The starting design is an antibody Fv modelled against a hybrid cluster-associated redox disulfide protein from Hyphomicrobiales, possibly one domain of it.

Target: MTDPCAVGPDMVLDDLMRTWPATIGVLIRYRMLCIGCPINAFHTVAEACAAHGVDEACFTADLIEAAVGGERADTG

Starting design: VH: QVQLVQSGAEVKKPGASVKVSCKASGYIFTNNAMHWVRQAPGQGLEWMGRILPKDGAAKYAPRLQDRVTMTRDTSTSTVYMELSSLRSEDTAVYYCASSIGYRNYWGQGTTVTVSS VL: DVVMTQSPLSLPVTLGQPASISCKSSQSLVDSNGNSNLNWFQQRPGQSPRRLIYQVSKREPGVPDRFSGSGSGTDFTLKISRVEAEDVGVYYCLQRLAPLWLFGQGTRLEIK

The two are predicted to dock like this:
Amino acid sequence: MTDPCAVGPDMVLDDLMRTWPATIGVLIRYRMLCIGCPINAFHTVAEACAAHGVDEACFTADLIEAAVGGERADTG
Amino acid sequence: QVQLVQSGAEVKKPGASVKVSCKASGYIFTNNAMHWVRQAPGQGLEWMGRILPKDGAAKYAPRLQDRVTMTRDTSTSTVYMELSSLRSEDTAVYYCASSIGYRNYWGQGTTVTVSS
Amino acid sequence: DVVMTQSPLSLPVTLGQPASISCKSSQSLVDSNGNSNLNWFQQRPGQSPRRLIYQVSKREPGVPDRFSGSGSGTDFTLKISRVEAEDVGVYYCLQRLAPLWLFGQGTRLEIK
Repeated sequence: MTDPCAVGPDMVLDDLMRTWPATIGVLIRYRMLCIGCPINAFHTVAEACAAHGVDEACFTADLIEAAVGGERADTG
Repeated sequence: QVQLVQSGAEVKKPGASVKVSCKASGYIFTNNAMHWVRQAPGQGLEWMGRILPKDGAAKYAPRLQDRVTMTRDTSTSTVYMELSSLRSEDTAVYYCASSIGYRNYWGQGTTVTVSS
Repeated sequence: DVVMTQSPLSLPVTLGQPASISCKSSQSLVDSNGNSNLNWFQQRPGQSPRRLIYQVSKREPGVPDRFSGSGSGTDFTLKISRVEAEDVGVYYCLQRLAPLWLFGQGTRLEIK
């Protein structure tokens, strides 16, 4: 199951980005990518938001939007 | 139909260890953190820690970090919580819990009784 | 460390009457927009905890609209507009300071 509704606070960012590559742009926009250190690949959505002082609700909504947009582009 | 199914009740003596299991189904096991929470009789909920099943990385509550170990087996989609050097104060119901999306799921609980 | 304090710890209520439970954090735990990740849980006798409210005021699917959450900063409130028999149980606030889960000590709701 890769339903974008599975995006949530306990989801691991690495798996999220791998499942929905369109979400990578969201992490860049929220400045969650650091130079020389891969993004919070082994952290959850909630942990990344806490570490970066990011609004979790807004970030998660943007992730879901990107994931849905990517899936629509993928549908055959 | 996310399910978290825990192992059965345990009775232990002080100084022993206990290992409780939580088998997950209905989602991709490695995609989500798993938390452990315990509840002593008549008491509130105490967060124990969380494990990331993909690589086994865990973070523990400071009060318990010397005695708690969390592991997983990805082949069986199961997480484990082991608490060592048991005391009577460790008598509690132990729960696994996780959020999949915005839905929050808890195991049925595992009663651990520590008595001489 | 941050401590979550609930009041009252015991709440006897007459059926059909409102109930109000307070949760106070020792420090403000807000995100970049000033919002908190404050949750409310219900634990009925003999059952696992069940989340009712997340992000201060958002109800889980299937939670009756008689449950509402409010608050900001350090002060949060769960309200039940009309208590029903099925509402008996213990209510916990939870502030997420990921990876940590910080529970209040619980409020036991009982029918008089």

All structures and changes in binding here come from calculation, not experiment. HC and LC mark the binder's heavy and light chains, each numbered sequentially.

The HC loops sit against the target's P9 to V12 loop, where HC A33, H35 and S99 hydrogen bond to target D10. HC K54 forms salt bridges with target D14 and D15, and HC R50 with target E47. The LC meets target A46, E47 and the stretch from G53 to A57. This design is the first template, the running best on which each trial builds.

## Trial 1: HC 99 and 101, LC 96

The replacements are S to D at HC position 99, G to R at HC position 101 and R to K at LC position 96. HC S99 touches target P9 and D10, HC G101 shares a backbone hydrogen bond with target A6, and LC R96 contacts target P9 and pairs with E56. Predicted affinity falls sharply. No reliable pose emerges, so contacts cannot show which replacement is responsible.

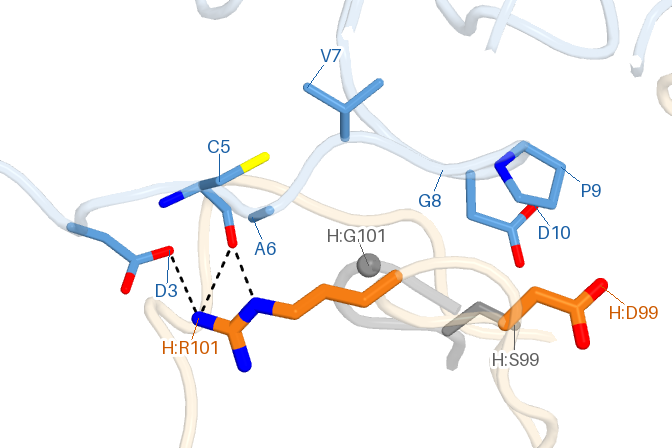
HC G101 to R and S99 to D are shown by target A6, P9 and D10, with old side chains gray, new ones orange and target residues blue. These views use one predicted model apiece and draw its polar contacts as dashes; the text follows the consensus of the predictions, so the two can differ.

## Trial 2: HC 101

G to N at HC position 101 alone alters the residue bonded to target A6. The calculation strongly disfavors it and cannot place the binder with confidence. The close backbone approach probably leaves no room for a side chain, or needs a conformation that glycine adopts most easily.

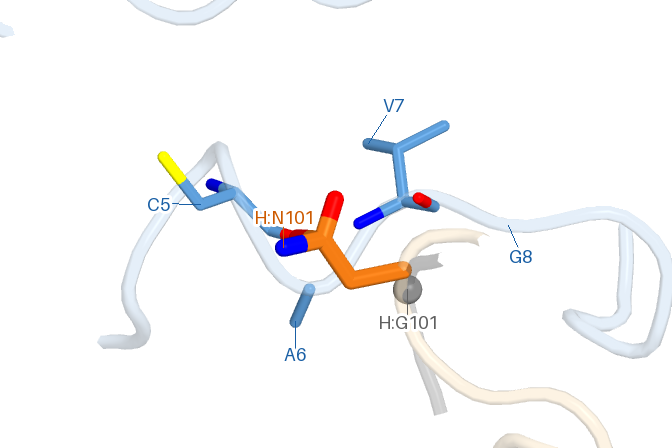
HC G101 to N appears beside target C5 through G8.

## Trial 3: HC 33, 52 and 101

The HC takes A to I at position 33, L to N at position 52 and G to A at position 101. HC A33 and G101 bond to the backbones of target D10 and A6 respectively, while HC L52 grazes target V12, H43 and T44. The variant scores far below the template. Its pose is uncertain; crowding at the small residues is plausible, but no replacement is isolated.

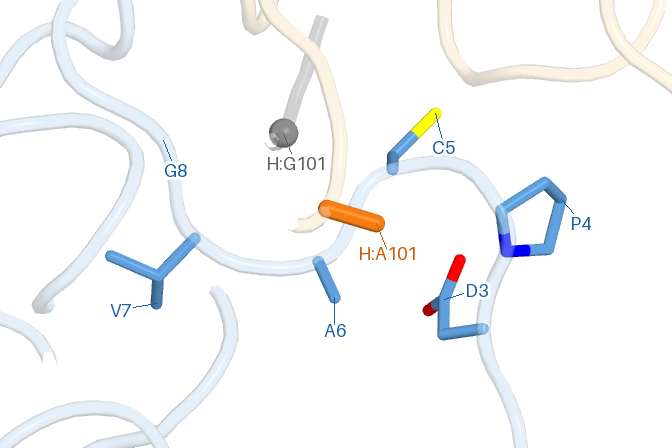
HC G101 to A is drawn with target D3 through G8.

## Trial 4: HC 52, LC 96

L to Q at HC position 52 accompanies R to G at LC position 96. The leucine lightly touches target V12, H43 and T44, and the arginine meets target P9 and E56. This is a much poorer predicted binder, with no dependable pose. Added polarity, a lost salt bridge or a looser LC loop could each contribute.

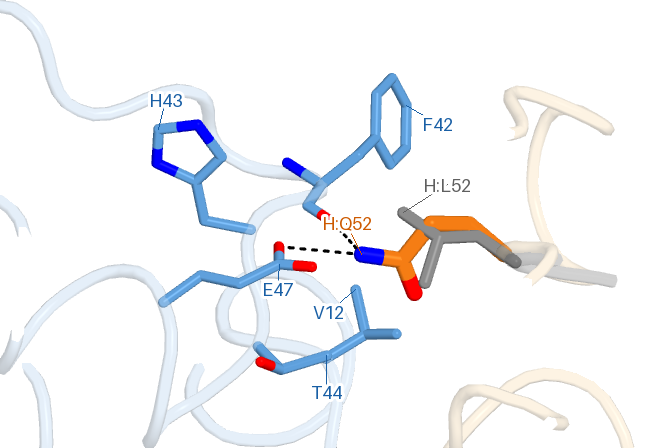
HC L52 to Q is shown with target V12, F42, H43, T44 and E47.

## Trial 5: LC 32

S to F at LC position 32 replaces a serine that hydrogen bonds to the backbone of target G53 and D55. The replacement is predicted to be neutral and is not kept. Phenylalanine only brushes target G53, so the serine's bonds may be worth little, or be offset by new contacts such as LC N35 against target D55.

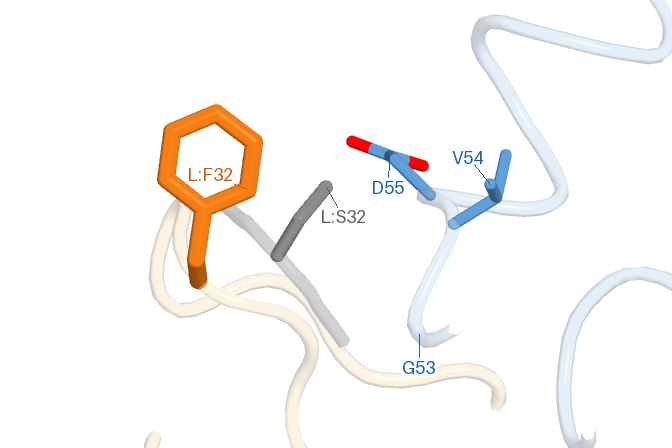
LC S32 to F appears beside target G53, V54 and D55.

## Trial 6: HC 32

N to F at HC position 32 changes a residue resting against target D10. Predicted affinity rises, and this design becomes the template. The ring lies against target A6 and M11, probably covering nonpolar surface that suits asparagine poorly.

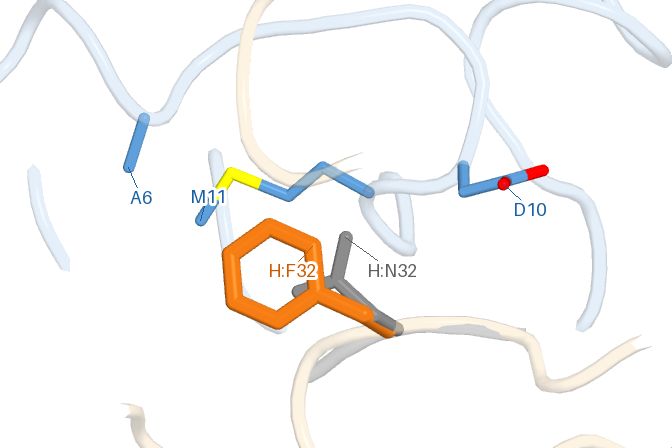
HC N32 to F is drawn with target A6, D10 and M11.

## Trial 7: HC 102

Y to N at HC position 102 removes a ring touching target P9 and T60. The variant scores about level with the template, which stays. Asparagine makes no lasting contact, but HC S99 regains its packing against target P9, which may compensate.

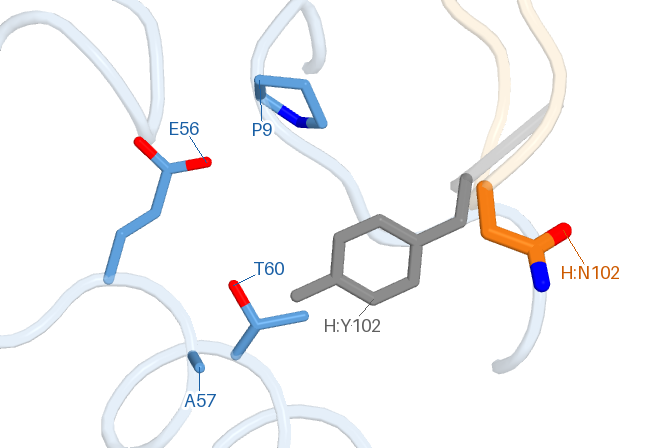
HC Y102 to N is shown near target P9, E56, A57 and T60.

## Trial 8: HC 50 and 101

R to S at HC position 50 is paired with G to R at HC position 101. The original arginine forms a salt bridge with target E47, and the glycine bonds to target A6. The pair is predicted to be strongly deleterious, and no convincing pose is found. Given trial 2, losing glycine may be explanation enough, leaving the salt bridge's value unknown.

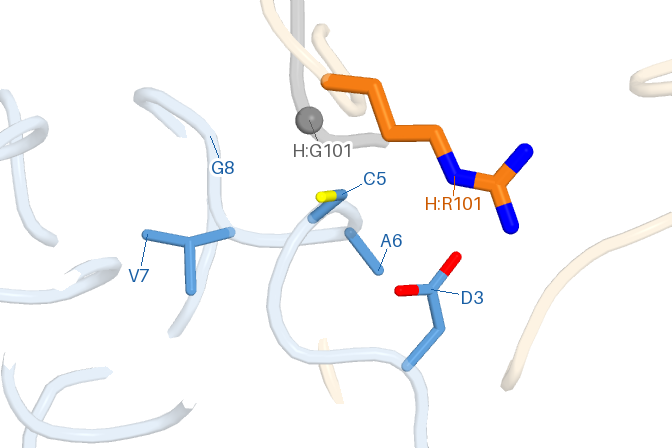
HC G101 to R appears with target D3 and C5 through G8.

## Trial 9: HC 31 and 55

The HC receives N to L at position 31 and D to R at position 55. HC N31 touches target D15 and bonds backbone to backbone with target V12; HC D55 lies against target F42. The calculation favors the pair, and both enter the template.

Leucine keeps the old contacts and adds target M11, arginine reaches target A41 as well as F42, and HC L52 settles against target V12. Better nonpolar packing and a more positive charge facing an acidic target are both plausible reasons, which this trial cannot separate.

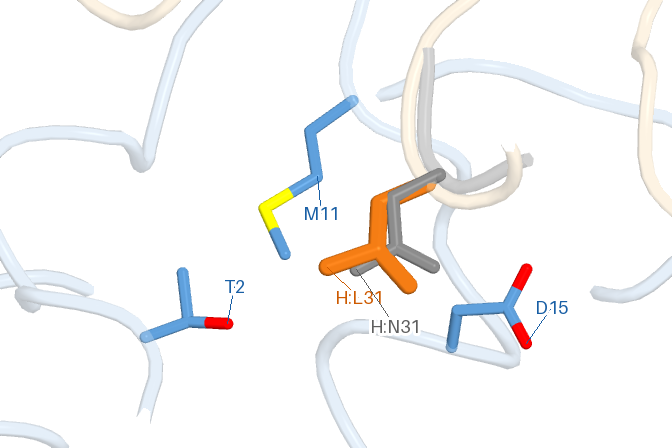
HC N31 to L is drawn with target T2, M11 and D15.

## Trial 10: LC 31

D to K at LC position 31 reverses a negative charge lying against the likewise negative target D55. Predicted affinity is essentially unchanged, and the template stands. Lysine finds no stable partner and LC N33 loses its packing on target D55, perhaps cancelling any relief from repulsion.

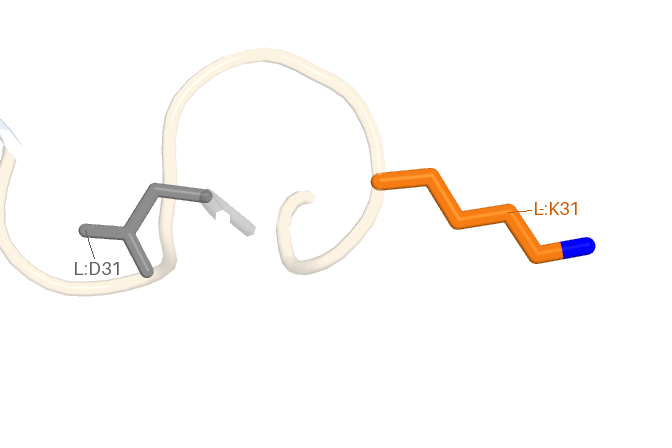
LC D31 to K is shown with the old binder overlaid on the new pose and no target residue near enough to draw.

## Trial 11: HC 31, LC 31 and 96

This trial combines L to F at HC position 31, D to Y at LC position 31 and R to I at LC position 96. On the target, the leucine contacts M11, V12 and D15, the aspartate D55, and the arginine P9 and E56. The result is a better predicted binder, and all three replacements carry forward.

HC F31 keeps the leucine's contacts, LC Y31 spreads along target G53 to E56, and LC I96 has no steady partner. Trading a repelling charge for broad aromatic contact is a likely contributor, though it is not tested alone. The salt bridge to target E56 appears dispensable in this setting.

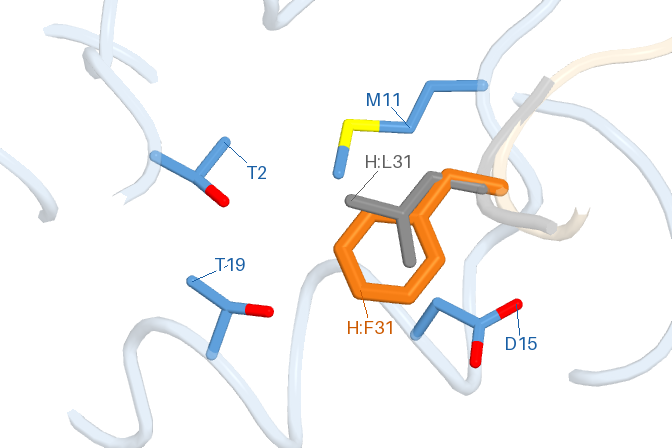
HC L31 to F appears beside target T2, M11, D15 and T19.

## Trial 12: HC 28 and 99, LC 33

The replacements are I to S at HC position 28, S to D at HC position 99 and N to T at LC position 33. The old residues respectively graze target T2, bond to target D10 and bond to target D55. Together they are predicted to be neutral, and none is kept.

HC S28 gains a hydrogen bond to target T2 and the other two preserve their bonds, while LC S32 loses its bonds to target G53. HC D99 is tolerated despite the like charge of target D10, suggesting it is not the main cause of the fall in trial 1.

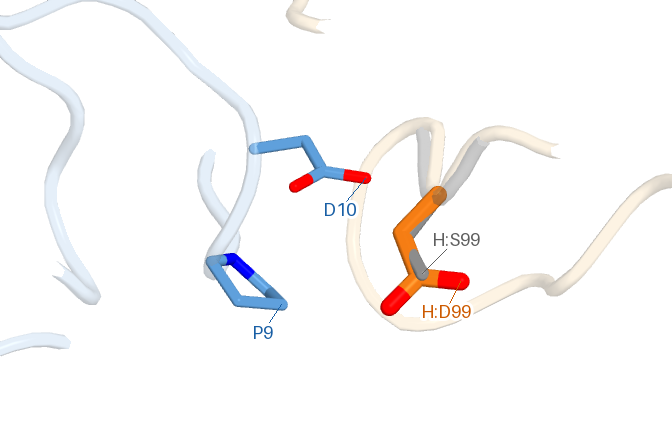
HC S99 to D is drawn with target P9 and D10.

## Trial 13: HC 99

S to G at HC position 99 removes the side chain from a residue that packs against and bonds to target D10. The calculation shows no clear preference, so serine stays. The packing goes but the hydrogen bond survives, as it comes from the binder's backbone, which probably explains this position's tolerance.

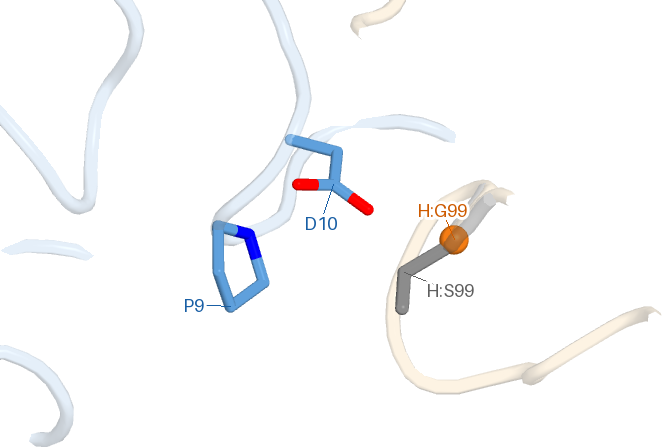
HC S99 to G is shown beside target P9 and D10.

## Trial 14: HC 31 and 103

F to H at HC position 31 comes with R to E at HC position 103. The phenylalanine contacts target M11, V12 and D15; the arginine has no regular target contact. Predicted affinity holds steady, and the template is retained. Histidine makes the same contacts, apparently an adequate substitute ring, and glutamate likewise stays out of the interface.

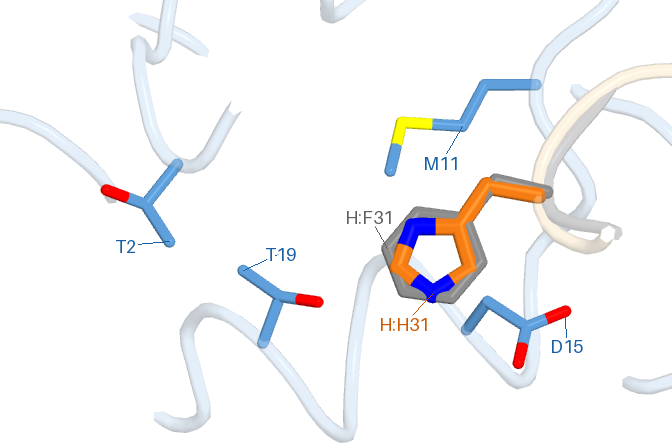
HC F31 to H appears with target T2, M11, D15 and T19.

## Trial 15: HC 28

I to K at HC position 28 alters a residue that only skims target T2. The variant scores about the same as the template and is not adopted. Lysine's contact is equally slight, as might be expected at the rim of an interface.

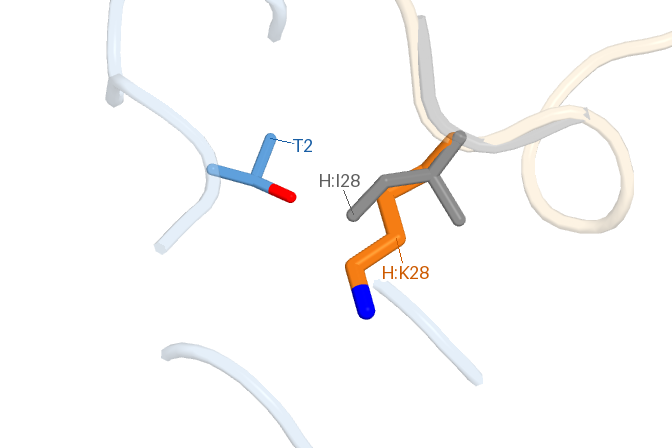
HC I28 to K is drawn beside target T2.

## The final design and what the target wants

The best design is the template from trial 11: VH: QVQLVQSGAEVKKPGASVKVSCKASGYIFTFFAMHWVRQAPGQGLEWMGRILPKRGAAKYAPRLQDRVTMTRDTSTSTVYMELSSLRSEDTAVYYCASSIGYRNYWGQGTTVTVSS VL: DVVMTQSPLSLPVTLGQPASISCKSSQSLVYSNGNSNLNWFQQRPGQSPRRLIYQVSKREPGVPDRFSGSGSGTDFTLKISRVEAEDVGVYYCLQILAPLWLFGQGTRLEIK

It carries HC F31, F32 and R55 with LC Y31 and I96. Its interface is confidently modelled, and its predicted affinity is far above that of the start.

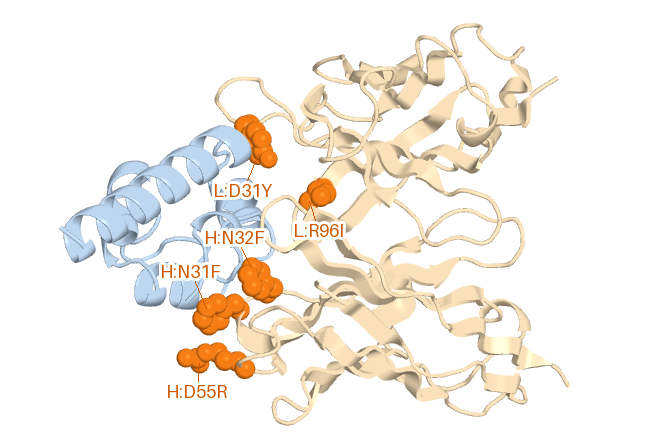
The final complex shows the target in pale blue and the binder in pale orange, with side chains that differ from the start as orange spheres.

The predictions favor close backbone pairing of HC 101, 33 and 31 with target A6, D10 and V12 respectively, surrounded by larger packing side chains. The clearest gain is phenylalanine at HC 32, against target A6 and M11. Leucine or a ring at HC 31, arginine at HC 55 by target F42, and tyrosine at LC 31 along target G53 to E56 are supported only in combinations. Simply reversing the charge at LC 31 brings no predicted gain, and HC 28, 99, 102 and 103 and LC 32 and 33 tolerate some change.

Above all, the predictions favor keeping glycine at HC 101, since every variant lacking it scores far lower. Small HC A33, nonpolar HC L52 and positive HC R50 opposite target E47 are also prudent to keep, although they are only ever replaced alongside other residues.